Nanobody design against a Death-on-curing family protein

The target was a Death-on-curing family protein from Chroococcaceae: MNIEWLSLDDVILMHDDQIRLYGGSAGVRDCGGLEATINRPQALKYYQPETSVFQLAACYATLAKAHCFVDGNKRTAAEVALVFLYLNGYRSKIEEVDLVEIFVEFVIGNITEEELAFIFEKNCVDLT

The starting nanobody, numbered sequentially along its chain, was: QVQLQESGGGLVQPGGSLRLSCAASGRTFSSRPMSWFRQAPGKEREFVATAISIKGKTFYADSVQGRFTVSRDNAKNTVYLQMNSLKPEDTAVYYCAIEGVLGGSDELYYWGQGTQVTVSS

Predicted complex (target, then binder):
Amino acid sequence: MNIEWLSLDDVILMHDDQIRLYGGSAGVRDCGGLEATINRPQALKYYQPETSVFQLAACYATLAKAHCFVDGNKRTAAEVALVFLYLNGYRSKIEEVDLVEIFVEFVIGNITEEELAFIFEKNCVDLT
Amino acid sequence: QVQLQESGGGLVQPGGSLRLSCAASGRTFSSRPMSWFRQAPGKEREFVATAISIKGKTFYADSVQGRFTVSRDNAKNTVYLQMNSLKPEDTAVYYCAIEGVLGGSDELYYWGQGTQVTVSS
């Protein structure tokens, strides 16, 4: 099965939407870090071919921890992960309140990347 | 807020074609999926098609695959549904939907009022 990957431009578009809709300061604080973070899921899949789309989505979600944007790092990371799942045939059923709490817990280290992948796997539906 | 307006519905013969449009006004959602759903009398609302601006990806329900084409014009915040080879079982009210965004006071979907499509001899 071919994976639909997100590009740097895709992620920047999602960040721009988050800032426009919910406020905060625009801008990329660390362009190199952002590009490195966005490329990690492809590298993970290449070296570990059994990596699931849910594990790849959790890998994208580490953007929340990378501090690459001036504002909206958590919001953008959540959006990136969910859009990645959607592009690859899965729609999240996680209610917004729960998703916010999950990402706060993820950023502070109470939820691991593996646990986040499991949360996605249990809360997504397959889009025919 | 966000308002969705469908147009292009009507009465058509089996085998005919219709093109539906849905324009979004208010706050724009460049990165969010825009979708079509339909509801026939006495049935639950069912998924028809989705257009995602990211990567230009599209998804279709099995029942419409190969006959319907969804497309999107982000500059106009408009999604289209080209319906070809229409069948009586395609008769339904067609709804446009855009998914809400995270991190605000948001609904999961913003819905239009719907447009009637009737396929009859």

All structures and binding outcomes described here came from a prediction model and were not measured.

The first step, R32S/K55S/D106S, came out behind the starting design in the prediction. It exchanged a charged side chain in each CDR for serine. Neither design had a reliable placement on the target, so contacts could not explain the difference.

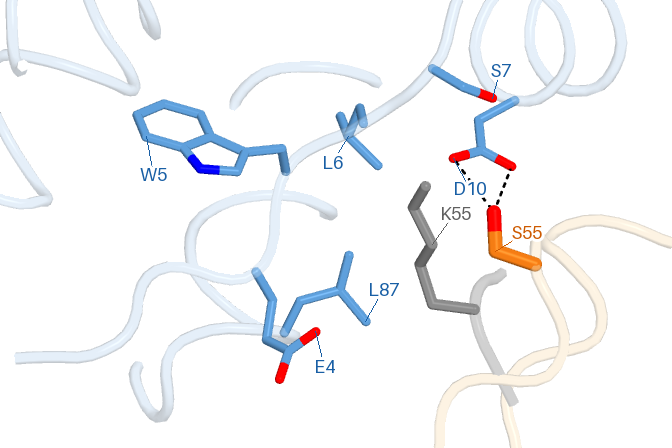
K55S near target Glu4, Trp5, Asp10 and Leu87, with the old side chain gray, the new one orange and target residues blue. Dashes in these pictures mark polar contacts in a single prediction; the description keeps to bonds found in a majority of the models.

S31D, in CDR1, also had lower predicted affinity than the start. The model still could not place the nanobody with confidence, leaving the role of the added charge unclear.

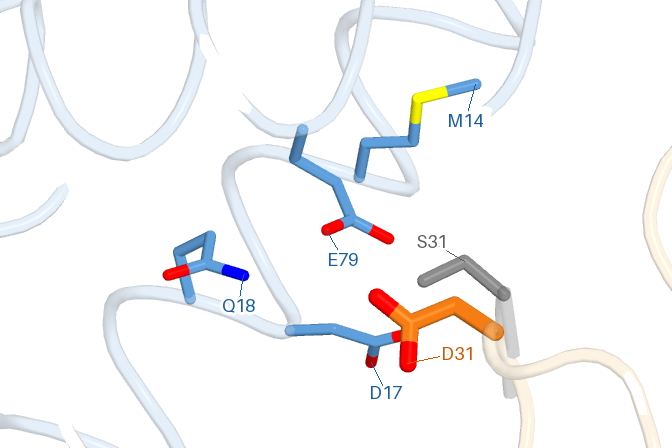
S31D beside target Met14, Asp17, Gln18 and Glu79.

With P33R/E99L/D106N, the design again fell behind in the prediction. These replacements made CDR1 and CDR3 more positive, but the pose remained uncertain and none could be singled out. The start stayed the running best.

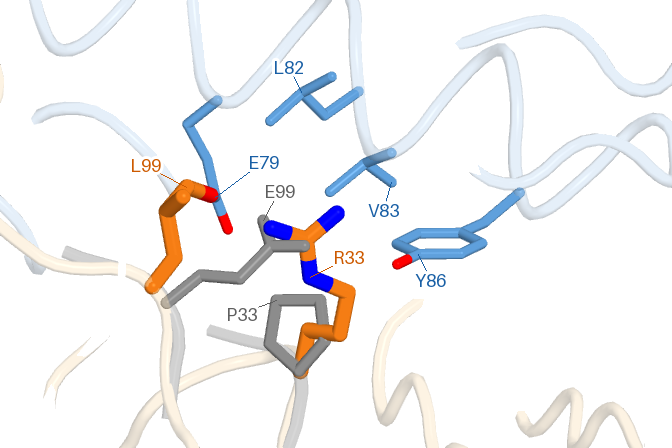
P33R and E99L near target Glu79, Leu82, Val83 and Tyr86, with the old binder laid onto the new pose.

T28I, in CDR1, came out ahead in the prediction and became the running best. The nanobody now had a credible pose, with the backbone of Ile28 hydrogen bonded to target Arg20. Threonine could make that bond too, so the isoleucine may have helped indirectly, by influencing the shape of the loop.

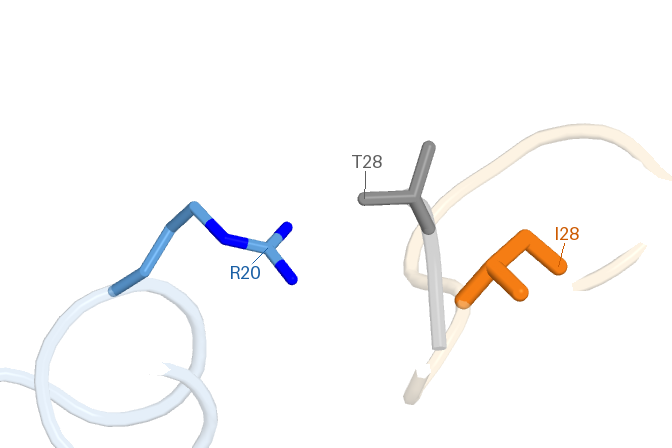
T28I beside target Arg20.

Predicted affinity was lower with P33I. Both proline and isoleucine rested against target Tyr86. However, although binder Leu102 gained a contact with target Arg75, CDR1 lost the hydrogen bonds from Arg27 and Ile28 to target Leu21 and Arg20, and the contact from Phe29 to target Tyr22. Proline restricts the backbone and had probably helped hold the loop in position.

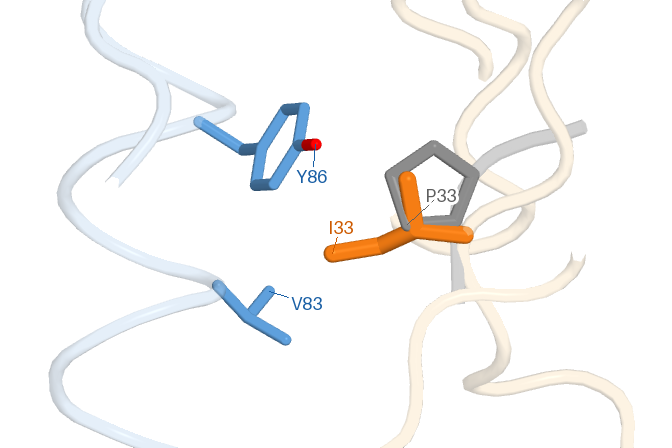
P33I beside target Val83 and Tyr86.

P33K/L102F/G103N came out far behind the running best in the prediction. Previously, Pro33 had met target Tyr86 and the CDR3 residue Leu102 had lain against target Ala78 and Leu99, while Gly103 had no steady partner. The variant could not be placed reliably. Added bulk or altered loop geometry might have been responsible, but the replacements could not be separated.

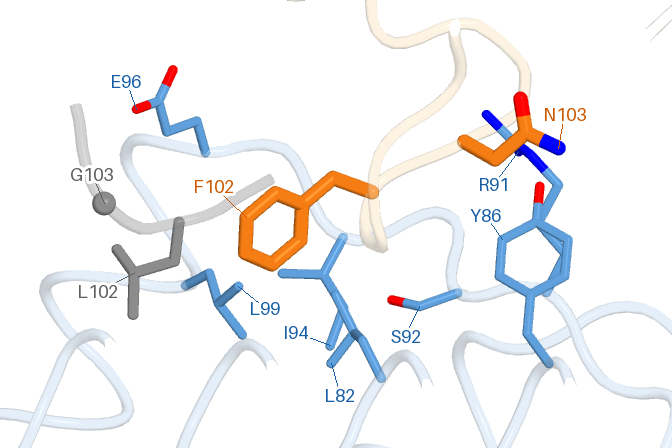
L102F and G103N near target Leu82, Tyr86, Glu96 and Leu99, with the variant laid onto the earlier design's pose.

E107H left predicted affinity about the same and was not kept. Neither side chain at this CDR3 position made lasting contact with the target, which probably explained the tolerance. Elsewhere, binder Arg27 gained contact with target Tyr22, while Ile54 and Lys57 lost their packing against target Leu87 and Glu4.

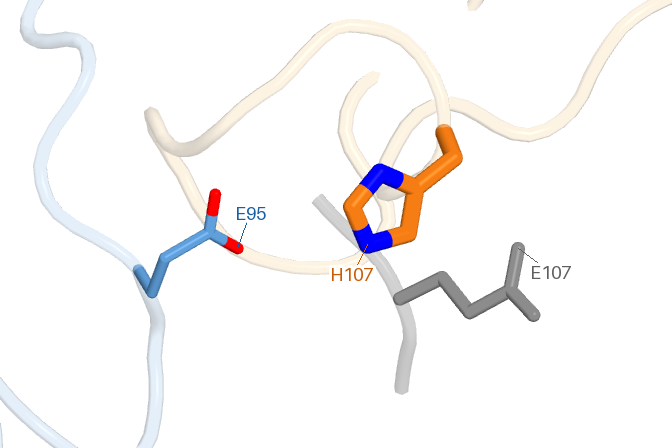
E107H near target Glu95, with the old binder laid onto the new pose.

The CDR3 replacement V101I lowered predicted affinity. Valine had grazed target Glu79 and Glu96, whereas isoleucine grazed only Glu96. An extra carbon offered little to such acidic neighbors, but so small a change in contacts did not clearly explain the result.

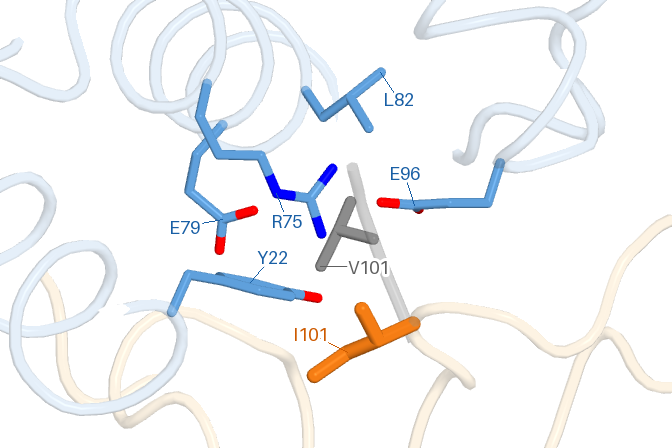
V101I among target Tyr22, Arg75, Glu79, Leu82 and Glu96.

Y109R came out level with the running best in the prediction and was set aside. The tyrosine, late in CDR3, had only brushed target Arg91. Arginine brought a like charge close to that residue without evident cost, perhaps because flexible side chains at the edge of an interface can turn toward water.

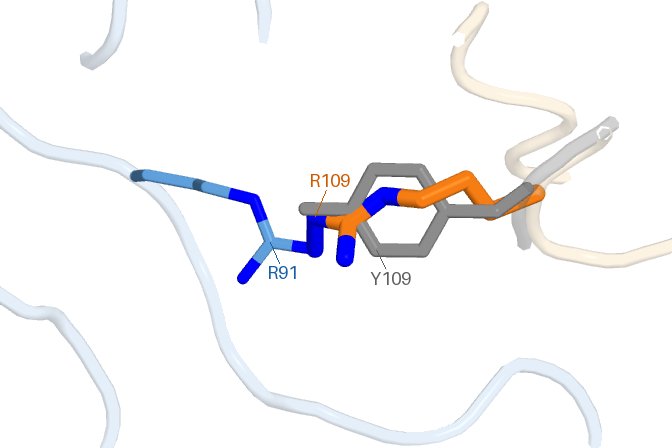
Y109R beside target Arg91.

G103I came out behind in the prediction. Gly103 had made no consistent target contact, yet with isoleucine the pose became uncertain. Glycine takes little room and allows backbone angles that a branched residue resists, and CDR3 may have needed either property.

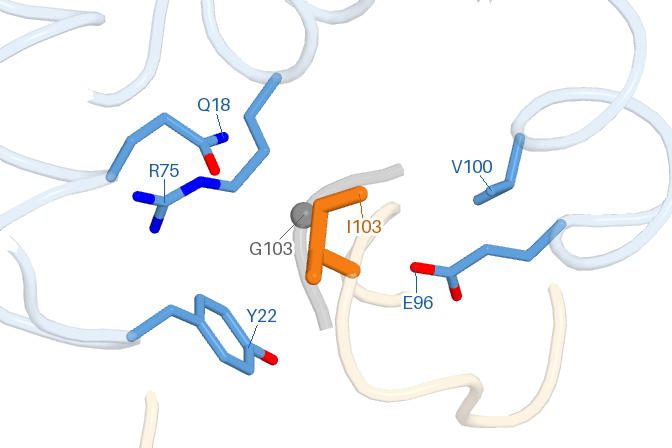
G103I near target Gln18, Tyr22, Arg75, Glu96 and Val100.

Predicted affinity hardly moved with E99Q, which was not carried forward. In CDR3, Glu99 had formed a salt bridge with target Arg91 and had both leaned on and hydrogen bonded to Tyr86. Glutamine only lightly touched those residues and Ser92, while binder Arg27 picked up target Tyr22. The salt bridge apparently contributed little overall, possibly because burying charges costs them their hydration.

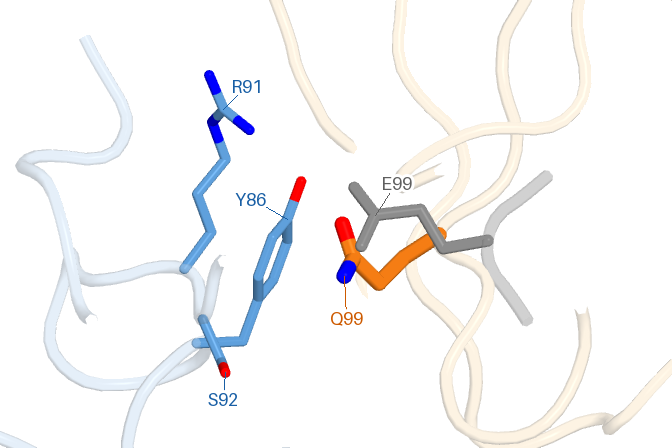
E99Q beside target Tyr86, Arg91 and Ser92.

S31D/I52M/Y109L had higher predicted affinity and joined T28I in the running best. Ser31 had hydrogen bonded to target Glu79; aspartate instead lay against Met14, Glu79 and Val83, with its charge close to the acidic Asp17 and Glu79. In CDR2, methionine kept isoleucine's contacts with target Tyr86 and Leu87, and its flexibility may have suited that hydrophobic patch. Leu109, like tyrosine, only skimmed target Arg91. No single replacement could take the credit, and S31D alone had come out behind in the starting design.

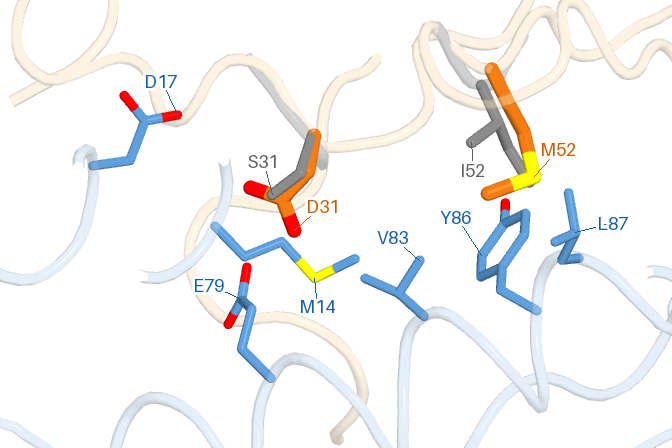
S31D and I52M near target Met14, Asp17, Glu79, Val83, Tyr86 and Leu87.

Predicted affinity was much lower with K57Y. This CDR2 lysine had formed a salt bridge with target Glu4 and lain against both Glu4 and Leu87. With tyrosine, the model no longer found a convincing pose. The site seemed to suit a flexible hydrocarbon chain with a positive tip better than a neutral ring.

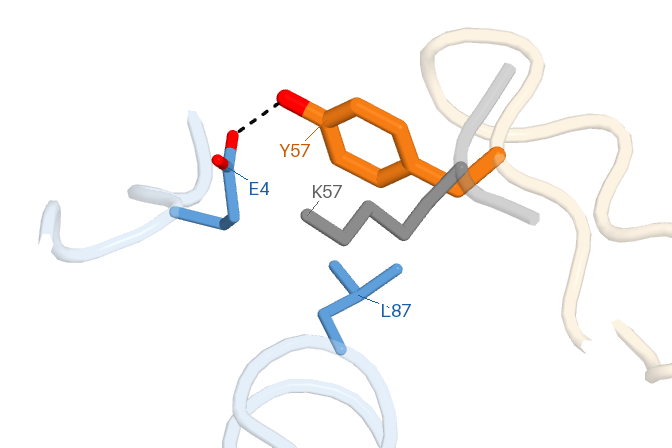
K57Y beside target Glu4 and Leu87.

L108S came out ahead in the prediction and was added to the running best. Leucine had just reached target Glu95, and serine just reached Arg91, so the gain probably arose from CDR3 settling differently. Binder Glu99 and Leu102 gained contact with target Tyr86, Glu99 through a hydrogen bond as well. In exchange, binder Asp31 left target Val83, Thr50 left Tyr86, and Asp106 lost a salt bridge with Arg91.

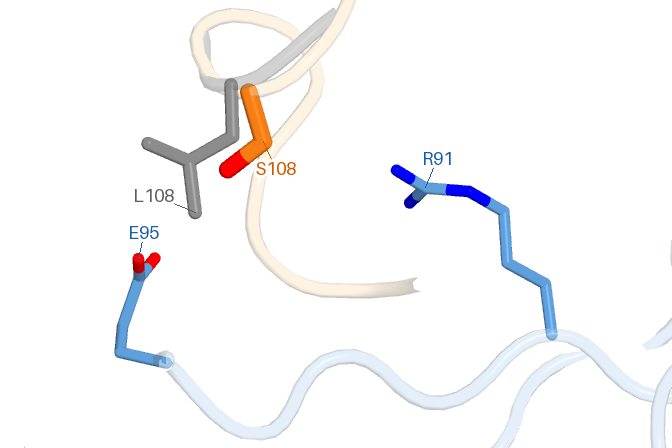
L108S near target Arg91 and Glu95.

G103R fell far behind the running best in the prediction. By now the backbone of Gly103 was hydrogen bonded to target Arg91. Arginine instead reached target Tyr22 and Glu96, and binder Phe59 gained Tyr86, but the neighboring residues let go. Binder Val101 lost target Glu96, Leu102 lost Tyr86, and Gly104 lost its backbone pairing with Ser92. As with isoleucine, adding a side chain here seemed to disturb the loop's fit.

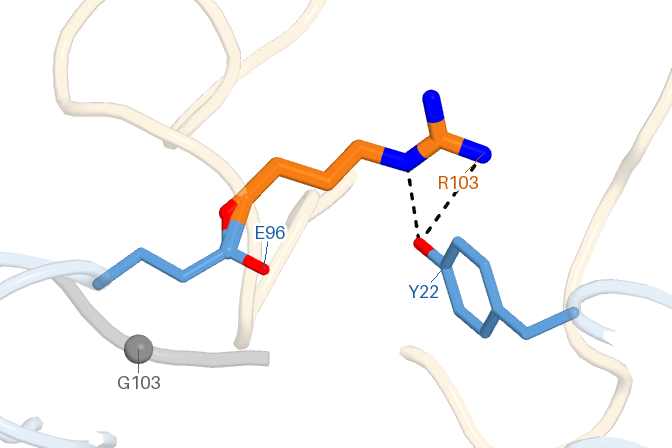
G103R near target Tyr22 and Glu96, with the old binder laid onto the new pose.

For R32N, in CDR1, predicted affinity was lower. Arg32 had formed a salt bridge with target Glu79, whereas the shorter, neutral asparagine found no regular partner. Binder Gly103 also lost its hydrogen bond to target Arg91, though Phe59 gained contact with Tyr86. The missing charge pair was the likeliest cause.

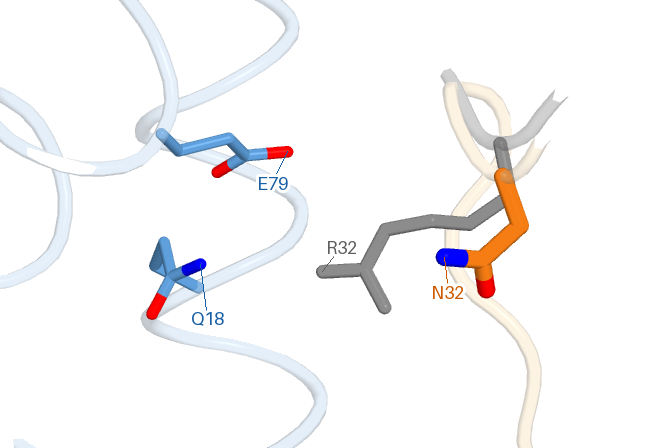
R32N beside target Gln18 and Glu79.

F29L made no real difference to predicted affinity and was not adopted. Leucine occupied the same CDR1 site as phenylalanine, against target Asp17, Gln18, Leu21 and Tyr22, suggesting that hydrophobic bulk mattered more than aromaticity. Binder Ile54 gained contact with target Met14, Phe59 gained Tyr86 and Leu87, and Asp31 was no longer close to Asp17, all without net benefit.

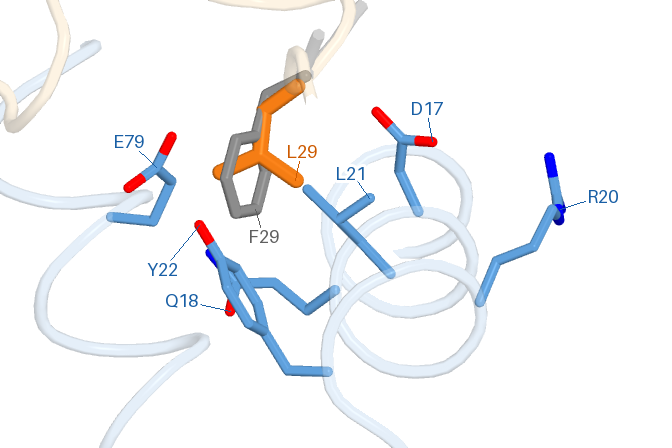
F29L among target Asp17, Gln18, Leu21 and Tyr22.

The best design overall carried T28I/S31D/I52M/L108S/Y109L. It came out far ahead of the start in the prediction, with a moderately confident interface.

Its sequence was: QVQLQESGGGLVQPGGSLRLSCAASGRIFSDRPMSWFRQAPGKEREFVATAMSIKGKTFYADSVQGRFTVSRDNAKNTVYLQMNSLKPEDTAVYYCAIEGVLGGSDESLYWGQGTQVTVSS

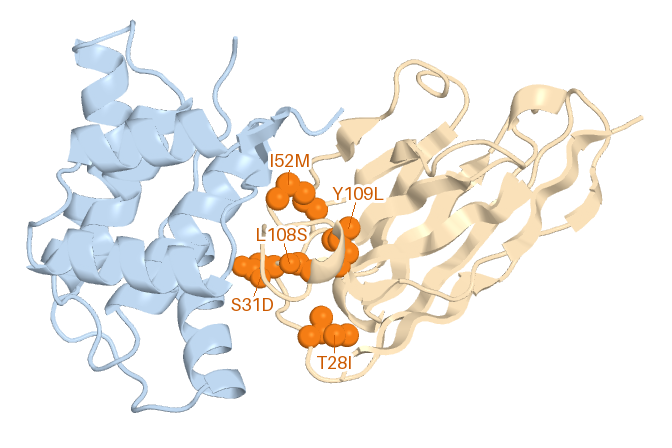
The final complex, with the target pale blue, the binder pale orange and side chains that differ from the start as orange spheres.

Against this target, the predictions favored a hydrophobic center with complementary charges around it. Binder Pro33, Met52, Ile54 and Leu102 together covered the helical patch of target Leu82, Val83, Tyr86 and Leu87. CDR1 held the helix from target Asp17 to Tyr22 through hydrogen bonds from Arg27, Ile28 and Ser30 and a hydrophobic residue at position 29, either phenylalanine or leucine. Isoleucine was preferred to threonine at position 28. Long, positive side chains were favored at binder positions 32 and 57, facing target Glu79 and Glu4. Binder Lys55 similarly paired with target Asp10, though it was never tested alone.

In CDR3, the predictions favored valine over isoleucine at position 101, serine over leucine at 108, and glycine at 103, where the backbone of Gly103, Gly104 and Ser105 hydrogen bonded along the target from Arg91 to Glu95. Binder positions 99, 107 and 109 tolerated the changes of charge tried singly. The changes to avoid, on these predictions, were replacing Pro33, putting a bulky side chain on position 103, and giving up the positive charges at 32 and 57.